The surface this antibody Fv covers is a patchwork of helices and loops on a cupin type-2 domain-containing protein, with aromatic and aliphatic side chains lying among charged ones.

Target sequence: MSGIRTDFAPVLTRGAEAETTSDPSSTMTLLADSETTGGLLTCYRSTFAEGAVGAPAHYHTRAAEMFHVIDGSLRVLLGEAVTVLNAGDFLLVPPHTPHAFAAAPGCTADVLFTFTPGMARFDYLRLLGRVMRGEAGFEEIKASSERFDNHYVDSPAWNAALAAG

Starting design: VH: EVQLVQSGPEVKKPGASIKVSCRASGYFSYFYVITWVRQAPGQGLEWMGWIFFLYGSSNSAQKFQGRVTMTTDTSTSTAYMEVRSLRSDDTAVYYCARLWDPDDKDDYFEYWGQGTLVTVSS VL: DIVMTQSPLSLPVTLGQPASISCRSSRGLDNDDGDNYLNWFQQRPGQSPRRLIHNANKRFSGVPDRFSGSGSRTDFTLKISRVEAEDVGVYYCMQGLKAVYTFGQGTKVEIK

Backbone model:
Amino acid sequence: MSGIRTDFAPVLTRGAEAETTSDPSSTMTLLADSETTGGLLTCYRSTFAEGAVGAPAHYHTRAAEMFHVIDGSLRVLLGEAVTVLNAGDFLLVPPHTPHAFAAAPGCTADVLFTFTPGMARFDYLRLLGRVMRGEAGFEEIKASSERFDNHYVDSPAWNAALAAG
Amino acid sequence: EVQLVQSGPEVKKPGASIKVSCRASGYFSYFYVITWVRQAPGQGLEWMGWIFFLYGSSNSAQKFQGRVTMTTDTSTSTAYMEVRSLRSDDTAVYYCARLWDPDDKDDYFEYWGQGTLVTVSS
Amino acid sequence: DIVMTQSPLSLPVTLGQPASISCRSSRGLDNDDGDNYLNWFQQRPGQSPRRLIHNANKRFSGVPDRFSGSGSRTDFTLKISRVEAEDVGVYYCMQGLKAVYTFGQGTKVEIK
């Protein structure tokens, strides 16, 4: 019976030494990417300012995405429904499932994100930061969807929720 | 099927301010970045800046920094671009546009407003 | 920032004949994956602009196949294989490498 990898080294990332990247509404602390974990997982932590909007509606084809809320509250689109995660809550989003997230109205959020199996995720997050600073273009993000396994979709339910505040 | 409808033409005196509106109708996705471009009479296109509609995050061309403010109002689906301390060389048609679409499938989501003529004269 | 230089700035053309517009950028618009982040826009008289080409050679949906883009790095070309009367207008290149966008000066295409 195959399935469990045995050829990886322990990964320790000290929070004080971890790389960070920011956009205007959040700071991401990069803990472990797929290459470092031998493809087992990718993990980073995001802190959202009050009212910050996070990722748009999208899905992944080759990884599940896990949310663990450390503090505050996160509003999440799952498929066509919107729900709220509070501190201590855990959510697993399977592949091919549209999702989006933002700090819940009037709240901050502090969230651990994990992908399994791992994705080459840190380069995408770095690219997004560069685009926000005008150091890269939106065309590169669009061209990268297959490379980073990010597939953006329209979500009327999510757009309506964000517009309502 | 997004349409971008801009406010009507305006005449202003030097030193005044102008606030051009750009109302989106129909559906917006998360990566709806509103781009502002102007065109002086007989001249080419000049990028002014962009703003993320839902986040309010923006970036602008260096020559406009300090004079241009871009904002959004999600309750009315409207983006705004304000130019302060107007000069005669700010006379132009001002366009809002959505030039980028995250959808993997096609480019049919490029939309331009109809343009707003702003005339700055004594 | 990235300076985009078009040539010629004025292009009188004969109906049915080919036309060619050049665009040069002050730095490479390519990436390691072979993309070239250059766009071509058309502005017909009295109308808002529209994009014809992205990524140097990819036509936008609804753009006739008589329009083609080519080039890489710093040198790019827009070609119209057979000019039609509706092709009158001003054509602009725009770099998409950085989200602090810049346009070329424009090339005015007129029927002579």

All structures and binding outcomes here come from prediction, and none has been measured. Numbering is sequential along each chain. Binder residues carry the prefix VH or VL, and residues without one belong to the target.

The site includes much of the stretch from V131 to R147, the loops around P24 and V53 to P56, and a patch from Y152 to L162. Each mutant is built on the reference, the best design so far, and compared with it.

## Mutant 1

The variant carrying VH F31Y, VH F52G and VH D103E is predicted to bind far less tightly than the reference. In the reference, VH F31 rests on P56 and Y152, VH F52 lies against M132 and F138, and VH D103 sits near the like-charged D154. Glycine removes a hydrophobic ring, while glutamate keeps the negative charge. The mutant has no reliable pose, so the lost ring is only a plausible cause.

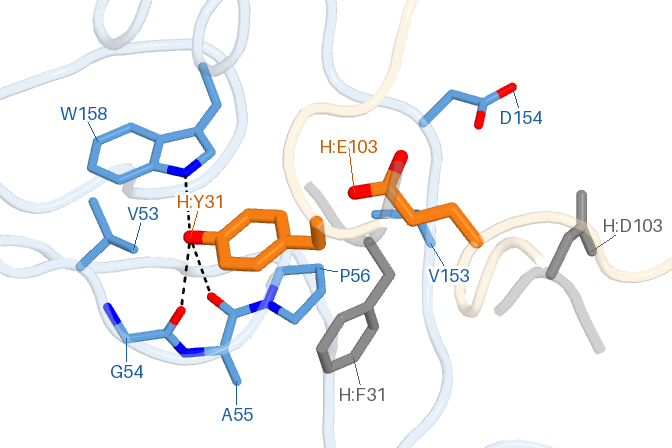
VH F31Y and VH D103E near P56, D154 and W158, with old side chains gray, new ones orange and target residues blue. Here and below, any dashes link polar atoms that lie close in one sampled model; the description keeps to bonds found in a majority of the models.

## Mutant 2

Together, VH Y27F, VH S29T and VH F52Y are expected to make the binder inferior to the reference. VH F27 keeps the packing on D154 and P156, and VH T29 remains peripheral. VH Y52, in CDR-H2, exchanges packing on M132 and F138 for contact with V131 and hydrogen bonds to the A136 and F138 backbone. The pose shifts, and CDR-L3 loses its backbone hydrogen bonds to A136 and G137. The new hydroxyl may be competing for that stretch of backbone.

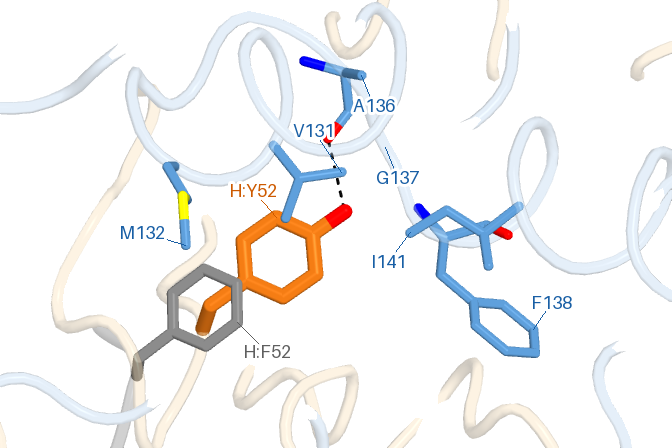
VH F52Y beside V131, M132, A136 and F138.

## Mutant 3

Predicted affinity after VH F52K, VH S57G and VH P102R stands far below that of the reference. VH S57 only grazes P24 in the reference, but the other mutations put positive charges where nonpolar side chains meet M132, F138 and Y152. Burying charge is generally costly, although without a dependable pose that explanation remains an inference.

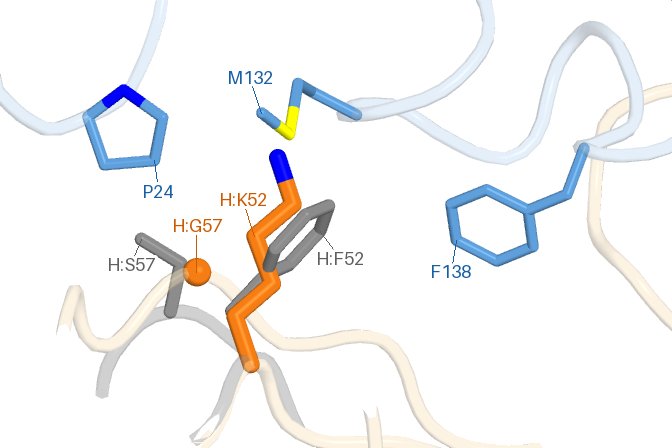
VH F52K and VH S57G, laid onto the reference pose, with P24, M132 and F138.

## Mutant 4

The combination of VH W100Y, VH D103V and VL K98Q is predicted to reduce affinity. VH W100, in CDR-H3, spans F138, I141 and K142 and hydrogen-bonds to the F138 backbone. The smaller tyrosine touches F138 and E139 and lacks that bond. VH V103 replaces a repulsive charge with packing against V153 and D154, while VL Q98 stays marginal. Losing the indole may outweigh any benefit from the valine.

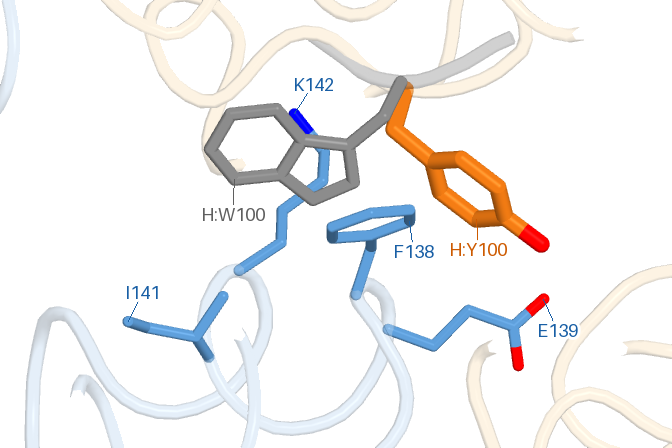
VH W100Y among F138, E139, I141 and K142.

## Mutant 5

For this binder, VH Y27H, VH Y30V and VL A99Q greatly hinder modelled binding. In the reference, the CDR-H1 tyrosines cover D154, P156 and P56, while VL A99 lies against F138 and pairs its backbone with A136. Glutamine may be too long for that close approach, but the mutant cannot be placed with confidence.

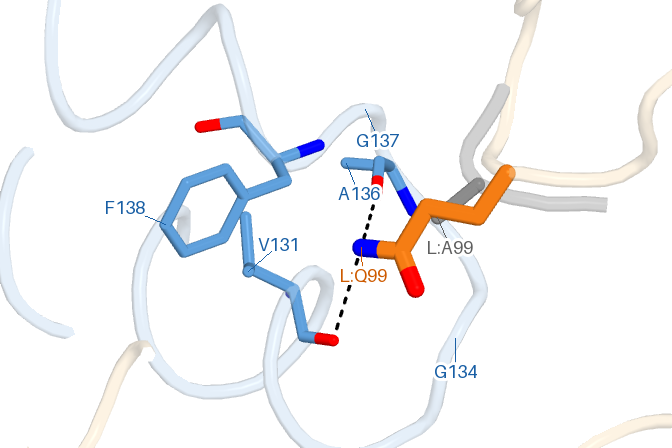
VL A99Q near G134, A136, G137 and F138.

## Mutant 6

For VH Y30I, VH S57I, VL Y37L and VL Y101F, the computed verdict is a large loss. The mutations alter the rings that meet P56 (VH Y30), E139 and E140 (VL Y37), and F138 (VL Y101), and add bulk near P24. No trustworthy pose emerges, so the contacts cannot identify the cause.

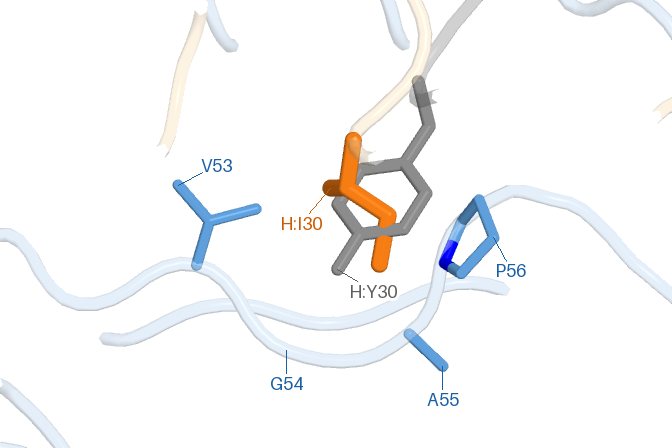
VH Y30I beside the target loop from V53 to P56.

## Mutant 7

The variant with VH S57T, VL H54Y and VL K98H is predicted to bind much less tightly. None of these positions makes more than a glancing contact before or after, and framework position VL 54 makes no steady one. Elsewhere, VL Y37 leaves E139 and VL L97 loses its backbone bond to G137. These indirect changes do not readily explain so large a drop.

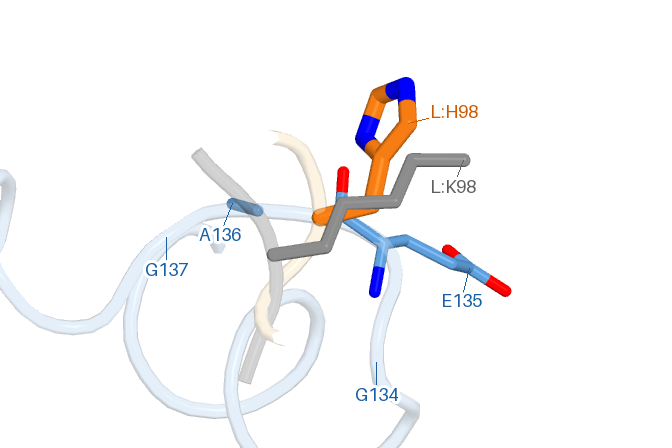
VL K98H alongside the target loop from G134 to G137.

## Mutant 8

VL D35A, VL L97F, VL A99P and VL V100S are expected to leave the binder far inferior to the reference. The CDR-L3 backbone bonds to G137 and A136 disappear, as do the packing of VL V100 on G134 and the light touch of VL D35 on A143. The pose shifts, taking VH W50 and VL Y101 off F138. Proline has no amide hydrogen and restricts the backbone, so it may disrupt the pairing, though its effect is not isolated.

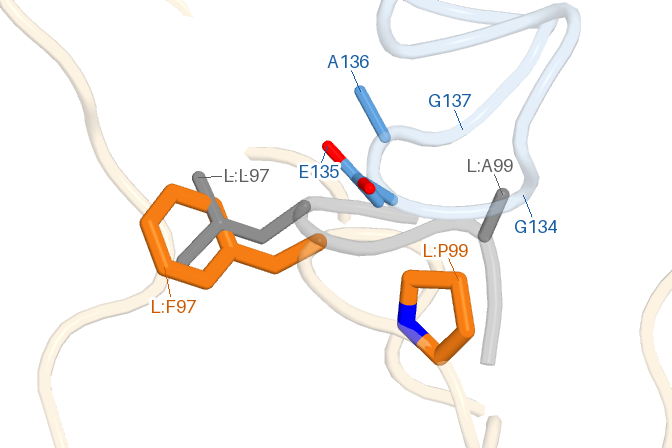
VL A99P and VL L97F near G134 to G137, with the old binder laid onto the new pose.

## Mutant 9

Predicted affinity after VH D103F stands above that of the reference. An aspartate close to D154 becomes a ring that nestles against P56, Y152, V153 and D154. Nearby, VH Y27 gains a hydrogen bond to D154, VH Y30 reaches A163 and VH F31 reaches V53. This single mutation earns the credit, probably by both relieving repulsion and burying nonpolar surface. The mutant becomes the reference.

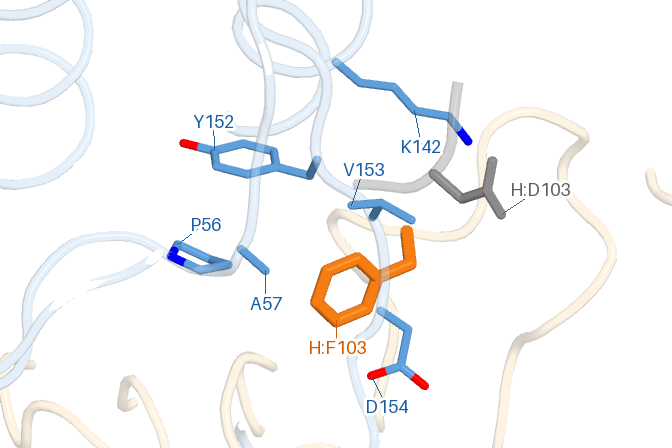
VH D103F with P56, Y152, V153 and D154.

## Mutant 10

VH S29E, VH Y30D and VH W50I are predicted to reduce affinity sharply. In the reference, VH S29 brushes D154 and N159, VH Y30 contacts A163, and VH W50 covers M132 and F138. The mutant has no reliable pose. New acids near D154 and the loss of a broad indole are both reasonable suspects.

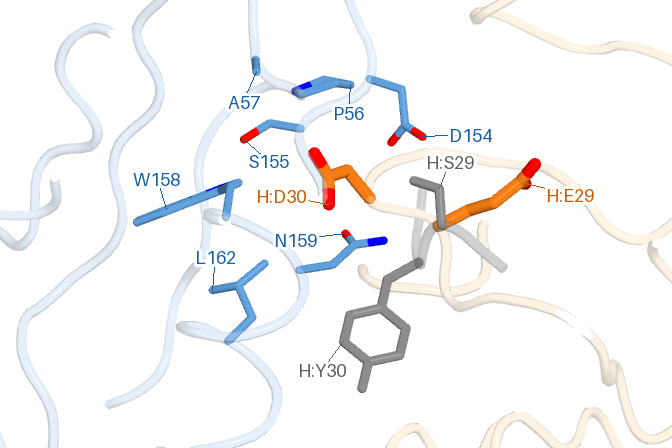
VH Y30D and VH S29E, laid onto the reference pose, near P56, D154 and N159.

## Mutant 11

In this binder, VH F31Y, VL N31T and VL D33F help predicted binding. VH Y31 keeps the ring contacts with V53, P56, W158 and L162, adding A55 and a hydrogen bond to W158. VL D33, salt-bridged to R147 in the starting design, has no steady contact in the reference, whereas VL F33 lies against R147, as aromatic rings often do with arginine. VL T31 merely skims E140.

All three mutations carry forward and share the credit. VH F31Y also appears in mutant 1, a reminder that a losing group does not condemn each member.

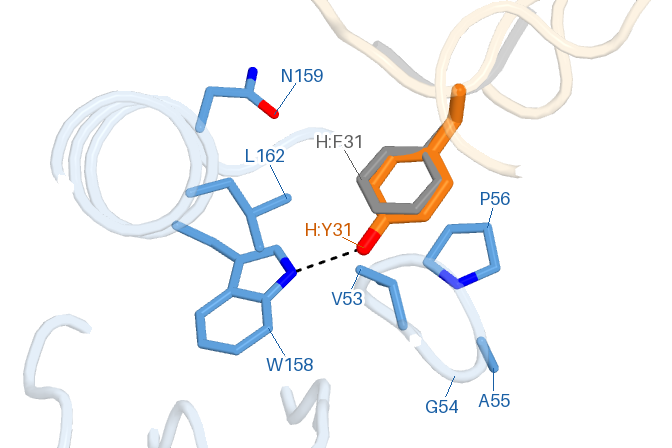
VH F31Y among V53, A55, P56, W158 and L162.

## Mutant 12

For VL G96N, the computed verdict is neutral. Asparagine keeps a faint contact with G137 and adds another with E139. Salt bridges from VH D107 to K142 and from VL R51 to E139 vanish, suggesting that they contribute little on balance. The reference keeps its glycine.

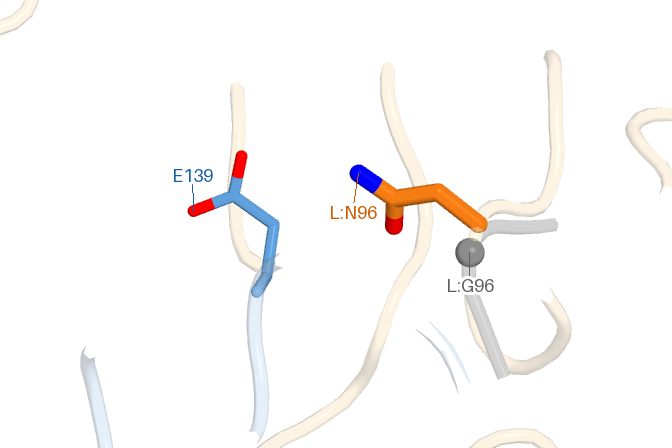
VL G96N next to E139.

## Mutant 13

The variant with VH Y30P, VH K105P, VH E110D and VL Y101F is predicted to bind more tightly than the reference. VH P105 trades the lysine's hydrogen bond to the Y152 backbone for packing on S145. VL F101 stays on F138, VH P30 is peripheral, and VH D110 makes no steady contact.

Elsewhere, VH S57 gains a hydrogen bond to the P24 backbone, the VH D101 backbone bonds to K142, and VH P102 meets F138. VH W100 gives up I141 and its bond to F138, and VH Y31 loses its packing on W158. Proline may settle CDR-H3 into a better-fitting shape, but no mutation is isolated. All four carry forward.

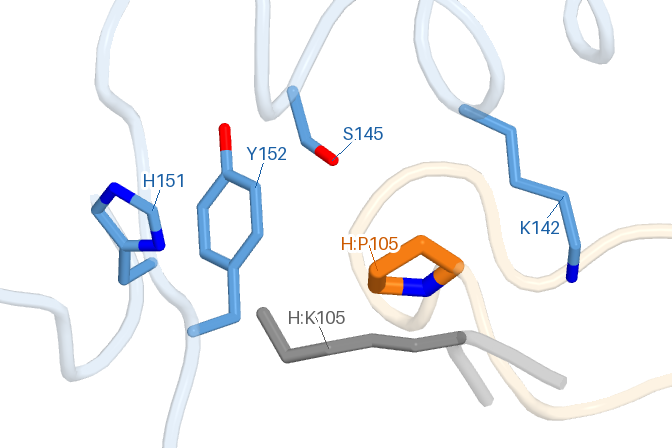
VH K105P with K142, S145 and Y152.

## Mutant 14

VL F33W is expected to put the binder on par with the reference. Either ring lies against R147, while VH P105 loses its packing on S145 and VL H54 its packing on E139. The larger ring seems to offer no net advantage, and phenylalanine stays.

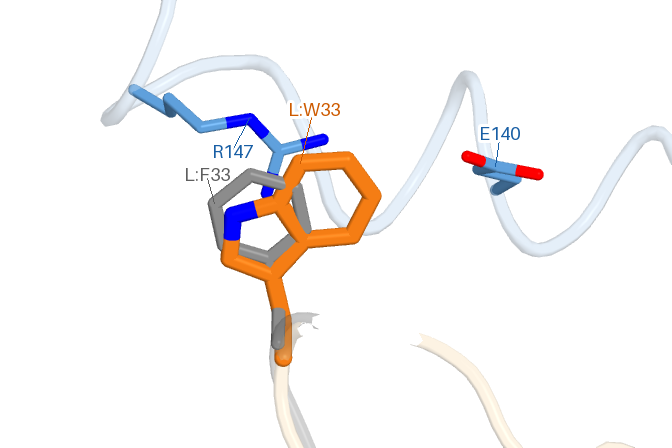
VL F33W beside E140 and R147.

## Mutant 15

Modelled affinity after VH S57N, VH P102D and VL F101L falls below that of the reference. VH N57 touches P24 and M132, and its hydrogen bond moves from the P24 backbone to that of M132. VH D102 forms a salt bridge and a backbone hydrogen bond with K142 but gives up the proline's packing on F138 and I141. VL L101 no longer reaches F138, and VH F52 and VH Y55 come away from P24. The new polar contacts apparently fail to repay the lost packing, and the reference stands.

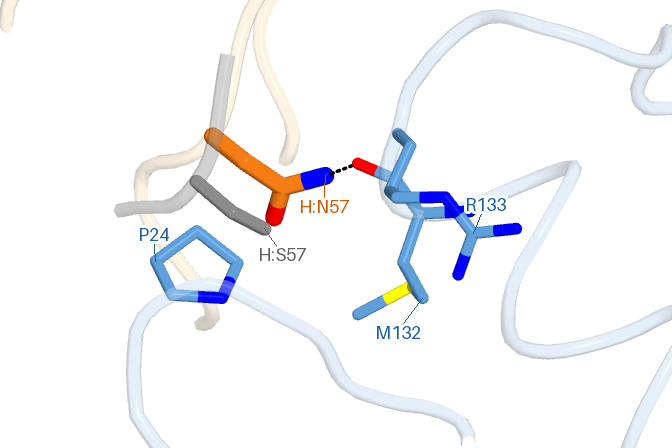
VH S57N near P24, M132 and R133.

## What this target wants from a binder

The best design is mutant 13, predicted to bind far better than the start. It carries VH Y30P, VH F31Y, VH D103F, VH K105P, VH E110D, VL N31T, VL D33F and VL Y101F.

Final design: VH: EVQLVQSGPEVKKPGASIKVSCRASGYFSPYYVITWVRQAPGQGLEWMGWIFFLYGSSNSAQKFQGRVTMTTDTSTSTAYMEVRSLRSDDTAVYYCARLWDPFDPDDYFDYWGQGTLVTVSS VL: DIVMTQSPLSLPVTLGQPASISCRSSRGLDTDFGDNYLNWFQQRPGQSPRRLIHNANKRFSGVPDRFSGSGSRTDFTLKISRVEAEDVGVYYCMQGLKAVFTFGQGTKVEIK

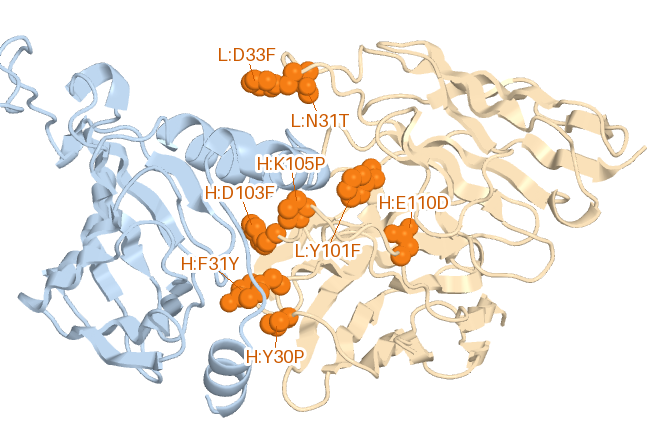
The final complex, with the target pale blue, the binder pale orange and side chains that differ from the start as orange spheres.

The predictions favor a hydrophobic, largely aromatic enclosure around F138, built from VH V33, VH W50, VH F52, VH W100, VH P102, VL A99 and VL F101. Beside it, they favor a CDR-L3 whose backbone pairs with A136 and G137 through VL A99 and VL L97.

On the surface around P56, the clearest preference is phenylalanine over aspartate at VH 103. Tyrosine at VH 31, bonding to W158, and proline at VH 105, against S145, are supported only as members of groups. The same holds for an aromatic ring at VL 33 against R147, where phenylalanine is large enough. VH Y27, VH Y55 and VH S57 supply hydrogen bonds around the edge, VL Y37 covers E139 and E140, and the CDR-H3 backbone engages K142.

The changes to avoid are inferred mostly from combined mutations. The predictions disfavor shrinking or charging the side chains around F138, placing acids near D154, and disturbing the CDR-L3 backbone pairing, even when a new hydrogen bond or salt bridge comes in exchange.